# Substitutions in an antibody Fv modelled against a YolD-like protein

A lone tryptophan, set in a helix near the N terminus, was the most distinctive residue of the site on this target, a YolD-like family protein from Bacillaceae. The site also took in hydrophobic side chains from the same helix and a strand carrying two consecutive aspartates.

Target sequence: MLEHFYTIVKQWQEKNTLLRVSYSKKKVGQIVFSGRVLQVSENQQQLLIYNVDKKSVESIDVHAIDDMIPFEE

Starting antibody Fv: VH: EVQLVQSGAEVKKPGESLKISCKGSGYNFNVGRIGWVRQMPGKGLEWMGLIIIDRSKTEYSPSFQGQVTISADKSITTAYLQWSSLKASDTAMYYCARRRWRPYGFEFSWGQGTLVTVSS VL: DIVMTQTPLSSPVTLGQPASISCRSSQSVYSDSLGNRLSWLQQRPGQPPRLLIYEASYRASGVPDRFSGSGAGTDFTLKISRVEAEDVGVYYCMQDRKYRSTFGGGTKVEIK

Predicted complex (target, then binder):
């Protein structure tokens, strides 16, 4: 399950794919943004995603991700 | 858990209008897309089209372009399929469906279906 | 549109024996961003469809391991290693490589 997810994420990283990302942040709620995957963390528990809307890098816990959709899909 | 609950069965006459609904819960309705599928009695599945919720963009299969309208109301987390003038050949079961891609699992959720019967 | 051709139309099977269903697409369903865009759905009598297999070979959550999918590009197979009574129904392949998804014609699995 997670190995397949990381395979897909690595392809997105390689191709600099623009994504619509939804994740749940404790005490904040649902967050939705447009982003590009920069890196999978060394322990594979977070993704570093460039937030195109805010022009900042987000560290997002993998299990908090609710949906990721390439813009062309 | 994702749930898609559709409006109840309809019995209509040719020429009448109809709008059926698909209410989503258990996910962020504003993210993703809702598709509609027709199944005529005793027949297979046919993709009708979809709406991309956060872009308010619809895409239709060629056979259904101009025949139906797909829409959504985000404030009540509901998608719609609509006919302006029903035909007897519109008699079918109609499903809404949504996929959700998560790290721990891929989900492709289907509503329970809405039976539409169009007859004189 | 991509045409999906399923065979056989009907697969009567003795309980406990295997079943195999073929799906062939008129064009490749491979996506650079999402892999093989091929799903297998099961529709039991009187029920909505449910997802069995996604991306040609990955079992959806809660699907027994007697269901397996294989193939790439244009040629795909669903196998049921030991058919059980609850497996009766119609099976569909579905592509979503293009914006307009299309389904195969369906294969009815039944107990003989």
């Amino acid at each position: 399950m997670l190995e397949h997810f990381y395979t897909i994420v690595k392809q997105w990283q390689e191709k600099n794919t623009l994504l619509r990302v939804s994740y749940s942040k404790k005490k904040v709620g649902q967050i939705v943004f447009s982003g590009r995957v920069l890196q999978v963390s060394e322990n594979q528990q977070q993704l570093l995603i460039y937030n195109v809307d805010k022009k900042s890098v987000e560290s997002i816990d993998v299990h908090a991700i609710d949906d990721m959709i390439p813009f062309e899909e | 858990e994702v749930q898609l609950v559709q409006s109840g069965a309809e019995v209509k006459k040719p020429g009448e209008s109809l709008k059926i609904s698909c209410k989503g819960s258990g996910y962020n309705f504003n993210v993703g897309r809702i598709g509609w599928v027709r199944q005529m009695p005793g027949k297979g599945l046919e993709w009708m089209g979809l709406i991309i919720i956060d872009r308010s963009k619809t895409e239709y299969s060629p056979s259904f372009q101009g025949q139906v309208t797909i829409s959504a109301d985000k404030s009540i987390t509901t998608a719609y399929l609509q006919w302006s003038s029903l035909k007897a050949s519109d008699t079918a079961m109609y499903y809404c469906a949504r996929r959700r891609w998560r790290p721990y699992g891929f989900e492709f959720s289907w509503g329970q279906g809405t039976l539409v019967t169009v007859s004189s | 549109d991509i045409v999906m051709t399923q065979t056989p139309l009907s697969s009567p099977v003795t309980l406990g024996q295997p079943a195999s269903i073929s799906c062939r697409s008129s064009q490749s369903v491979y996506s650079d961003s999402l892999g093989n865009r091929l799903s297998w759905l099961q529709q039991r009598p009187g029920q909505p469809p449910r997802l069995l297999i996604y991306e040609a070979s990955y079992r959806a959550s809660g699907v027994p391991d007697r269901f397996s999918g294989s193939g790439a590009g244009t040629d795909f197979t669903l196998k049921i290693s030991r058919v059980e009574a609850e497996d009766v129904g119609v099976y569909y392949c579905m592509q979503d490589r293009k914006y307009r998804s299309t389904f195969g014609g369906g294969t009815k699995v039944e107990i003989k």

All structures and effects on binding described here came from computation, and none was measured in an experiment. Binder residues are marked VH or VL and numbered sequentially along each chain, not by an antibody numbering scheme. Each variant was made from and compared with the current lead, the best design up to that point.

(1) Introduced into the starting design, VH p.Pro103Val was a predicted setback for binding. The proline, in CDR-H3, had rested against a hydrophobic patch formed by target Phe5, Val62 and Ile65. With valine, the complex could not be modelled with confidence. Valine is also hydrophobic, but it branches close to the backbone, and that shape may have suited the loop or the patch poorly. The starting design remained the current lead.

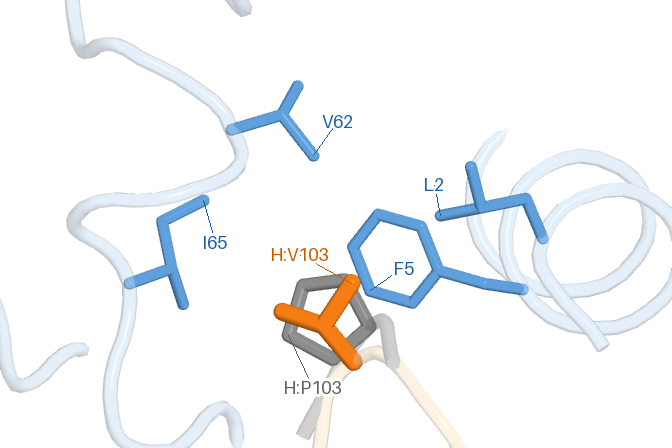
VH p.Pro103Val beside target Phe5, Val62 and Ile65, with the old side chain in gray, the new one in orange and target residues in blue. The close-ups each come from a single predicted structure, whose polar contacts are dashed; only those that persist from model to model count as bonds in the text.

(2) Introducing VH p.Arg102Lys/p.Gly105Glu with VL p.Ser33Asp lowered the predicted affinity. In CDR-H3, VH Arg102 had lain against target Asp66 and VH Gly105 had grazed target Met1, while VL Ser33 in CDR-L1 had made a backbone hydrogen bond to target Trp12. No reliable pose emerged. Adding carboxylates near an already acidic site may have been unfavorable, but no single substitution could be blamed, and all were dropped.

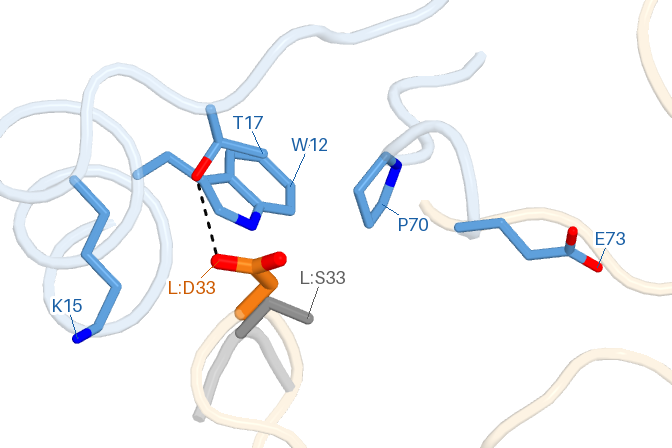
VL p.Ser33Asp with target Trp12, Lys15, Pro70 and Glu73.

(3) VH p.Arg102Phe, made alone, decreased the computed affinity for the target. It replaced a flexible cation next to target Asp66 with an uncharged ring, and the binder's placement became uncertain. Loss of charge complementarity was a plausible cause. Arginine was retained.

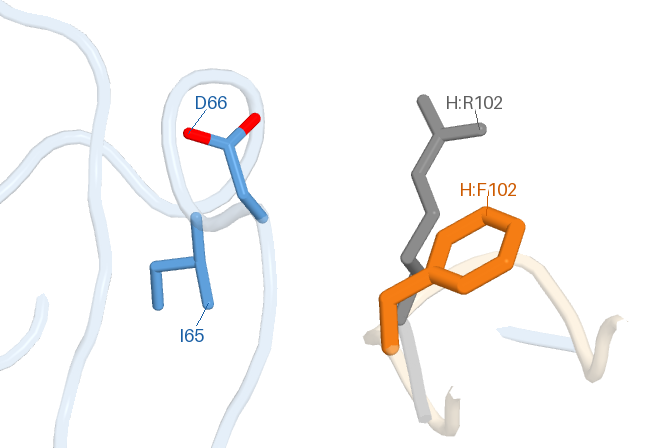
VH p.Arg102Phe near target Ile65 and Asp66.

(4) In silico, VH p.Arg33Glu lowered affinity sharply. This CDR-H1 arginine had leaned on target Glu73, the last residue of the chain shown, and hydrogen-bonded to its backbone. The variant gave no trustworthy structure. Glutamate cannot donate that bond, however, and would probably be repelled by the acidic end of the target. The substitution was discarded.

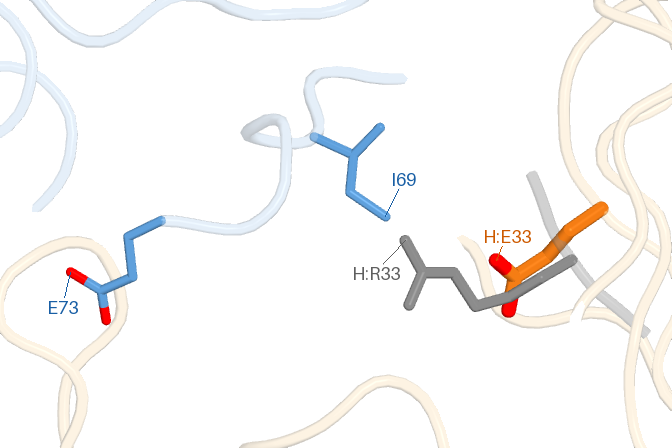
VH p.Arg33Glu with target Ile69 and Glu73.

(5) The predicted effect of VH p.Arg102Met was reduced target engagement relative to the current lead. Methionine preserves much of the length and flexibility of the arginine that had met target Asp66, yet it too left the binding mode unresolved. Together with the phenylalanine result, this suggested that a nonpolar side chain could not stand in for the guanidinium group. The current lead was unchanged.

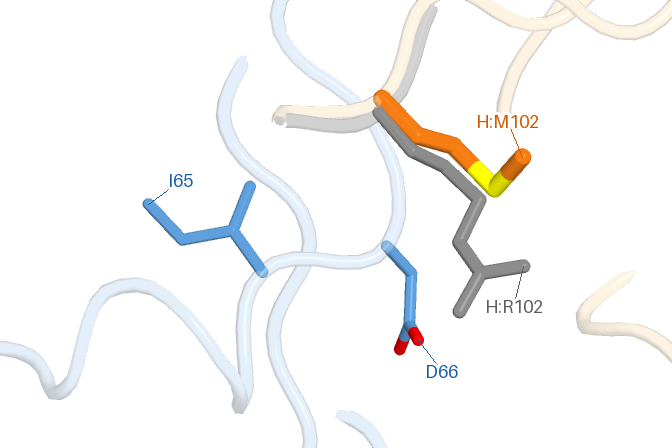
VH p.Arg102Met near target Ile65 and Asp66.

(6) Introduced into CDR-L1, VL p.Asp32Glu was a predicted improvement for binding. Aspartate had only touched target Lys15, whereas glutamate formed a salt bridge with it, probably because the extra methylene brought the same charge within reach. Elsewhere, VL Ser31 gained a hydrogen bond to target Glu73, and VH Trp101 lost contact with target Phe5. This variant became the current lead.

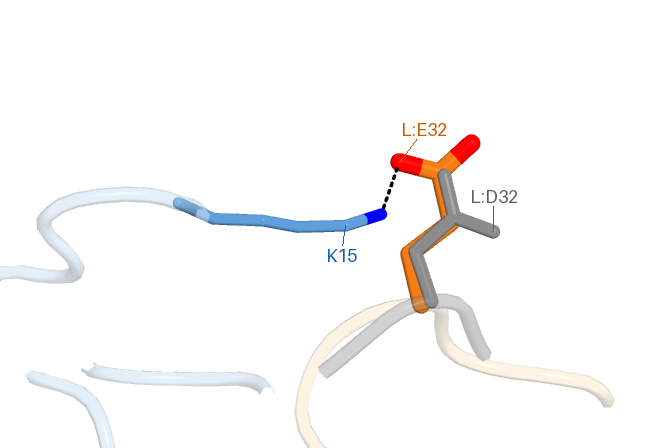
VL p.Asp32Glu beside target Lys15.

(7) Introducing VH p.Arg33Tyr/p.Arg55His/p.Tyr104Asn greatly lowered the modelled affinity. VH Tyr33 made no stable contact where arginine had bonded to the backbone of target Glu73. In CDR-H2, VH His55 stayed against target Phe71 but lacked arginine's hydrogen bond to its backbone. In CDR-H3, VH Tyr104 had contacted target Leu2 and His63 and hydrogen-bonded to the latter, whereas asparagine merely brushed target Met1 and Leu2. VH Glu59 also came close to the like-charged target Glu72. These changes apparently outweighed gains elsewhere, although their shares could not be separated. None of the substitutions was kept.

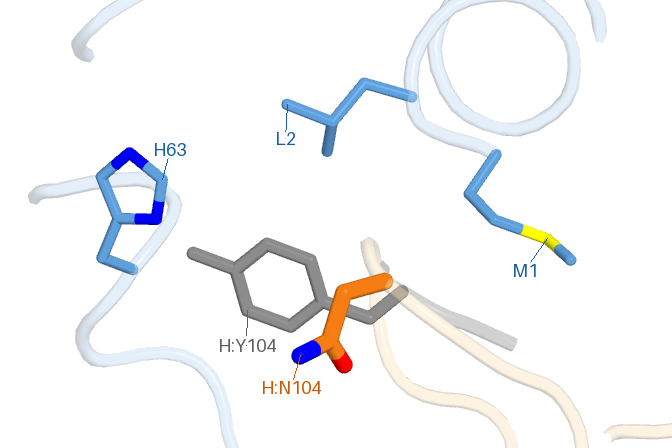
VH p.Tyr104Asn with target Met1, Leu2 and His63.

(8) Combining VH p.Val31Gly/p.Phe108Ile with VL p.Tyr58Arg increased the predicted affinity. The local contacts did not explain why. In CDR-H1, VH Gly31 only skimmed target Ser22, Val32 and Asp67, where valine had packed against the serine and aspartate. VH position 108 in CDR-H3 had no lasting target contact before or after. In CDR-L2, VL Arg58 remained against target His4 without tyrosine's hydrogen bond. The benefit may have been indirect, since VH Asn28 gained a hydrogen bond to target Ser22 and VH Arg98 a salt bridge to target Asp66. All three substitutions were carried forward.

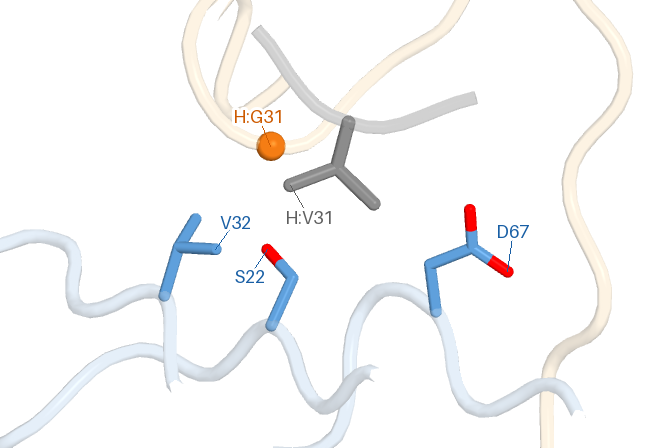
VH p.Val31Gly with target Ser22, Val32 and Asp67.

(9) In silico, VH p.Asn28Phe/p.Trp101Arg/p.Tyr104Trp left affinity about the same. VH Phe28 in CDR-H1 gave up the hydrogen bond to target Ser22 but spread across target Gln30, Ile31 and Val32. VH Arg101 in CDR-H3 preserved tryptophan's backbone hydrogen bonds to target Asp67 and Met68 and its contact with target Ile69. VH Trp104 still met target His63 but lost the hydrogen bond to it and the contact with target Leu2. The salt bridges from VH Arg98 to target Asp67 and from VL Glu32 to target Lys15 also disappeared. Gains and losses may have cancelled, and the current lead stood.

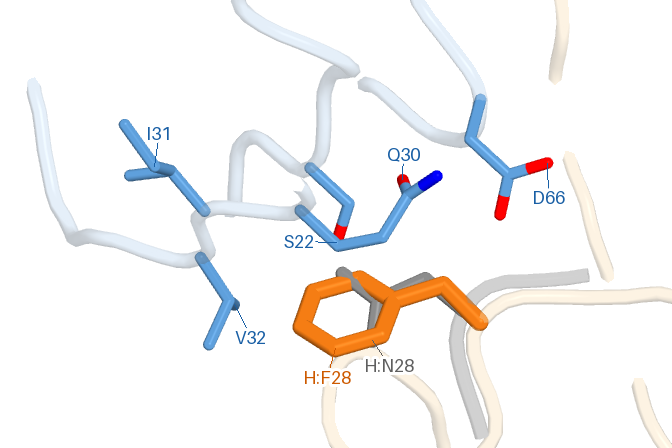
VH p.Asn28Phe with target Ser22, Gln30, Ile31 and Val32.

(10) The computed effect of VH p.Trp101Pro was a large reduction in target engagement. The main chain of VH Trp101 had bonded to target Asp67 and paired with the backbone of target Met68, while the residue also rested on target Ile69. Proline lacks an amide hydrogen and restricts backbone geometry, so it probably disrupted the pairing that arginine had preserved. No dependable model was available to confirm this, and tryptophan stayed.

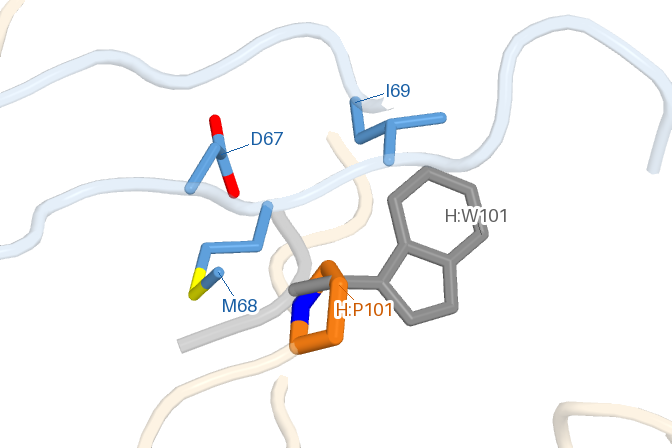
VH p.Trp101Pro beside target Asp67, Met68 and Ile69.

(11) Introduced together, VH p.Tyr27Phe/p.Arg100Lys and VL p.Arg58Glu were a severe predicted setback for binding. VH Arg100 in CDR-H3 had lain across target Asp66 and Asp67 and formed a salt bridge with the former. Lysine kept only a packing contact with target Asp66, and VH Arg98 also lost its bridge to that residue. VH Phe27 in CDR-H1 gained a backbone hydrogen bond to target Gln30, and VL Glu58 still touched target His4. Weaker charge pairing at the aspartates was a likely cause, though no substitution was tested alone. The variant was set aside.

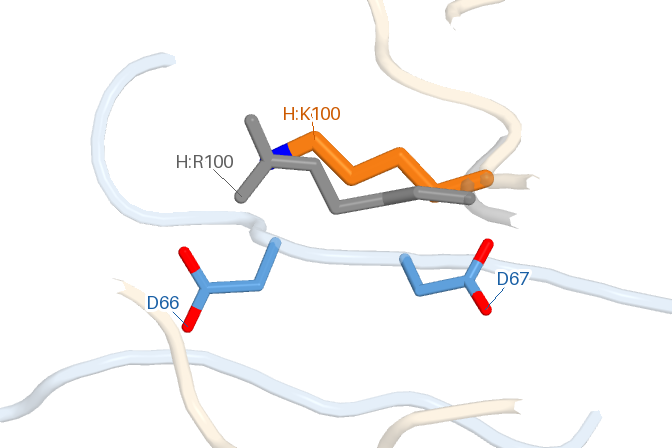
VH p.Arg100Lys with target Asp66 and Asp67.

(12) Introducing VH p.Pro103Ala raised the predicted affinity. Alanine kept the contact with target Phe5 but gave up those with target Val62 and Ile65. Nearby, VH Trp101 shifted from target Ile69 onto target Phe5 and Ile8, and VH Arg33 took up the vacated contact. VH Arg98 lost its bridge to target Asp67, and VH Tyr104 left target Leu2. A small, unbranched residue may have let the loop settle against the helix in a way that valine could not. This variant became the current lead.

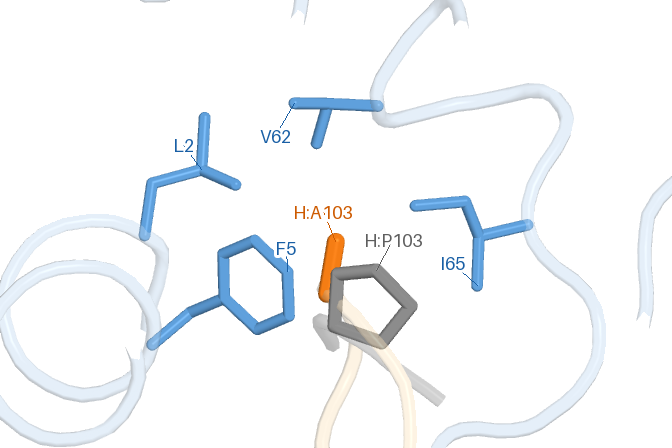
VH p.Pro103Ala with target Leu2, Phe5, Val62 and Ile65.

(13) VH p.Tyr27His left the computed affinity essentially unchanged. Both rings made only glancing contact with target Gln30 and Asp66, which suggested that this side chain contributed little to the interface. Tyrosine was retained.

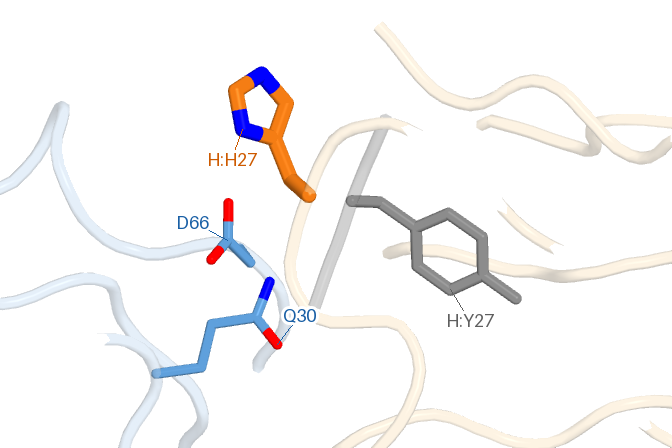
VH p.Tyr27His near target Gln30 and Asp66.

(14) In silico, VL p.Glu55Gln lowered affinity for the target. Both versions of this CDR-L2 residue hydrogen-bonded to target His4, but a neutral amide may have been a weaker partner than a carboxylate. VH Trp101 also withdrew from target Phe5, Ile8 and Trp12 and returned to target Ile69. A new salt bridge between VH Arg33 and target Asp67 apparently did not compensate, and glutamate was kept.

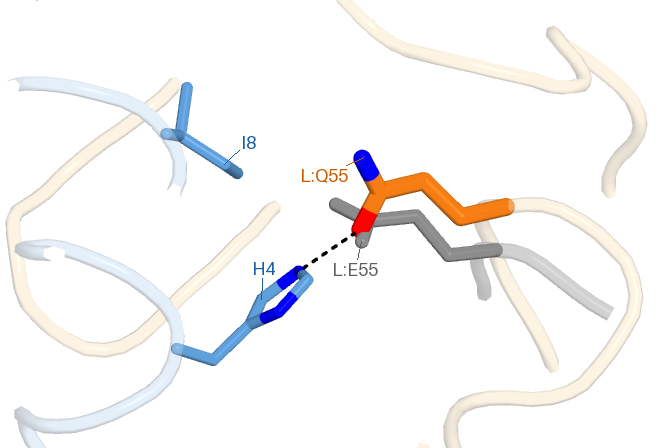
VL p.Glu55Gln with target His4 and Ile8.

(15) The predicted effect of VH p.Asn28Tyr was improved target engagement relative to the current lead. Asparagine had hydrogen-bonded to target Ser22 and touched target Gln30 and Asp66. Tyrosine instead lay along target Gln30, Ile31 and Val32, as phenylalanine had in variant 9, and made a backbone hydrogen bond to target Asp66. In CDR-L3, VL Tyr99 replaced VH Arg33 against target Ile69 and bonded to the backbone of target Pro70. Broader coverage of the strand by the ring probably helped offset the lost bond to serine. The substitution was adopted.

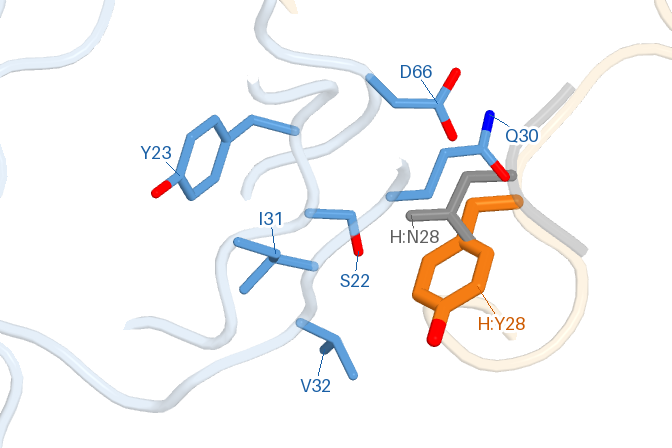
VH p.Asn28Tyr with target Ser22, Gln30, Ile31, Val32 and Asp66.

Variant 15 was the best design overall, with predicted binding far better than that of the starting Fv. It carried VH p.Asn28Tyr/p.Val31Gly/p.Pro103Ala/p.Phe108Ile and VL p.Asp32Glu/p.Tyr58Arg.

Final design: VH: EVQLVQSGAEVKKPGESLKISCKGSGYYFNGGRIGWVRQMPGKGLEWMGLIIIDRSKTEYSPSFQGQVTISADKSITTAYLQWSSLKASDTAMYYCARRRWRAYGFEISWGQGTLVTVSS VL: DIVMTQTPLSSPVTLGQPASISCRSSQSVYSESLGNRLSWLQQRPGQPPRLLIYEASRRASGVPDRFSGSGAGTDFTLKISRVEAEDVGVYYCMQDRKYRSTFGGGTKVEIK

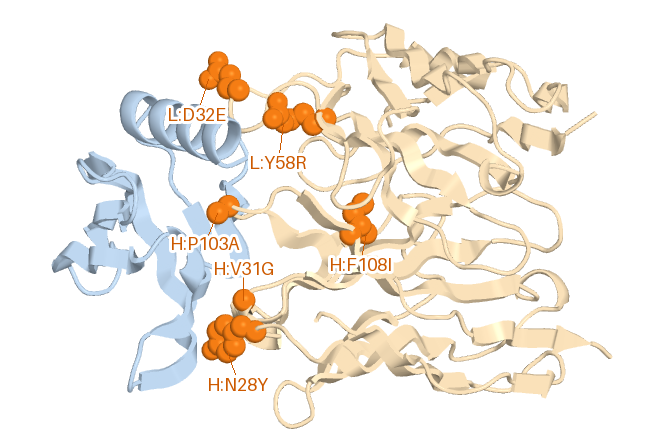
The whole final complex, with the target in pale blue, the binder in pale orange and side chains that differ from the start as orange spheres.

The predictions favored a binder whose CDR-H3 served both the acidic strand and the hydrophobic helix of the target. Arginines at VH 98, 100 and 102 met the acidic pair of target Asp66 and Asp67. VH Trp101 paired its backbone with target Met68 while covering target Phe5, Ile8 and Trp12, with a small alanine preferred at VH 103 and a hydrogen-bonding tyrosine at VH 104 facing target His63. Around this core, the models favored an aromatic ring at VH 28, a glutamate at VL 55 for target His4, and glutamate over aspartate at VL 32, although its bridge to target Lys15 did not persist in the final model. VH Asp54 paired with target Arg20, and VL Ser33, Leu34 and Tyr99 gathered around target Pro70.

The predictions disfavored proline at VH 101, valine at VH 103, nonpolar replacements at VH 102, charge reversal at VH 33 and loss of the charge at VL 55. Lysine at VH 100 or 102 and asparagine at VH 104 also appeared best avoided, though these were tested only alongside other substitutions.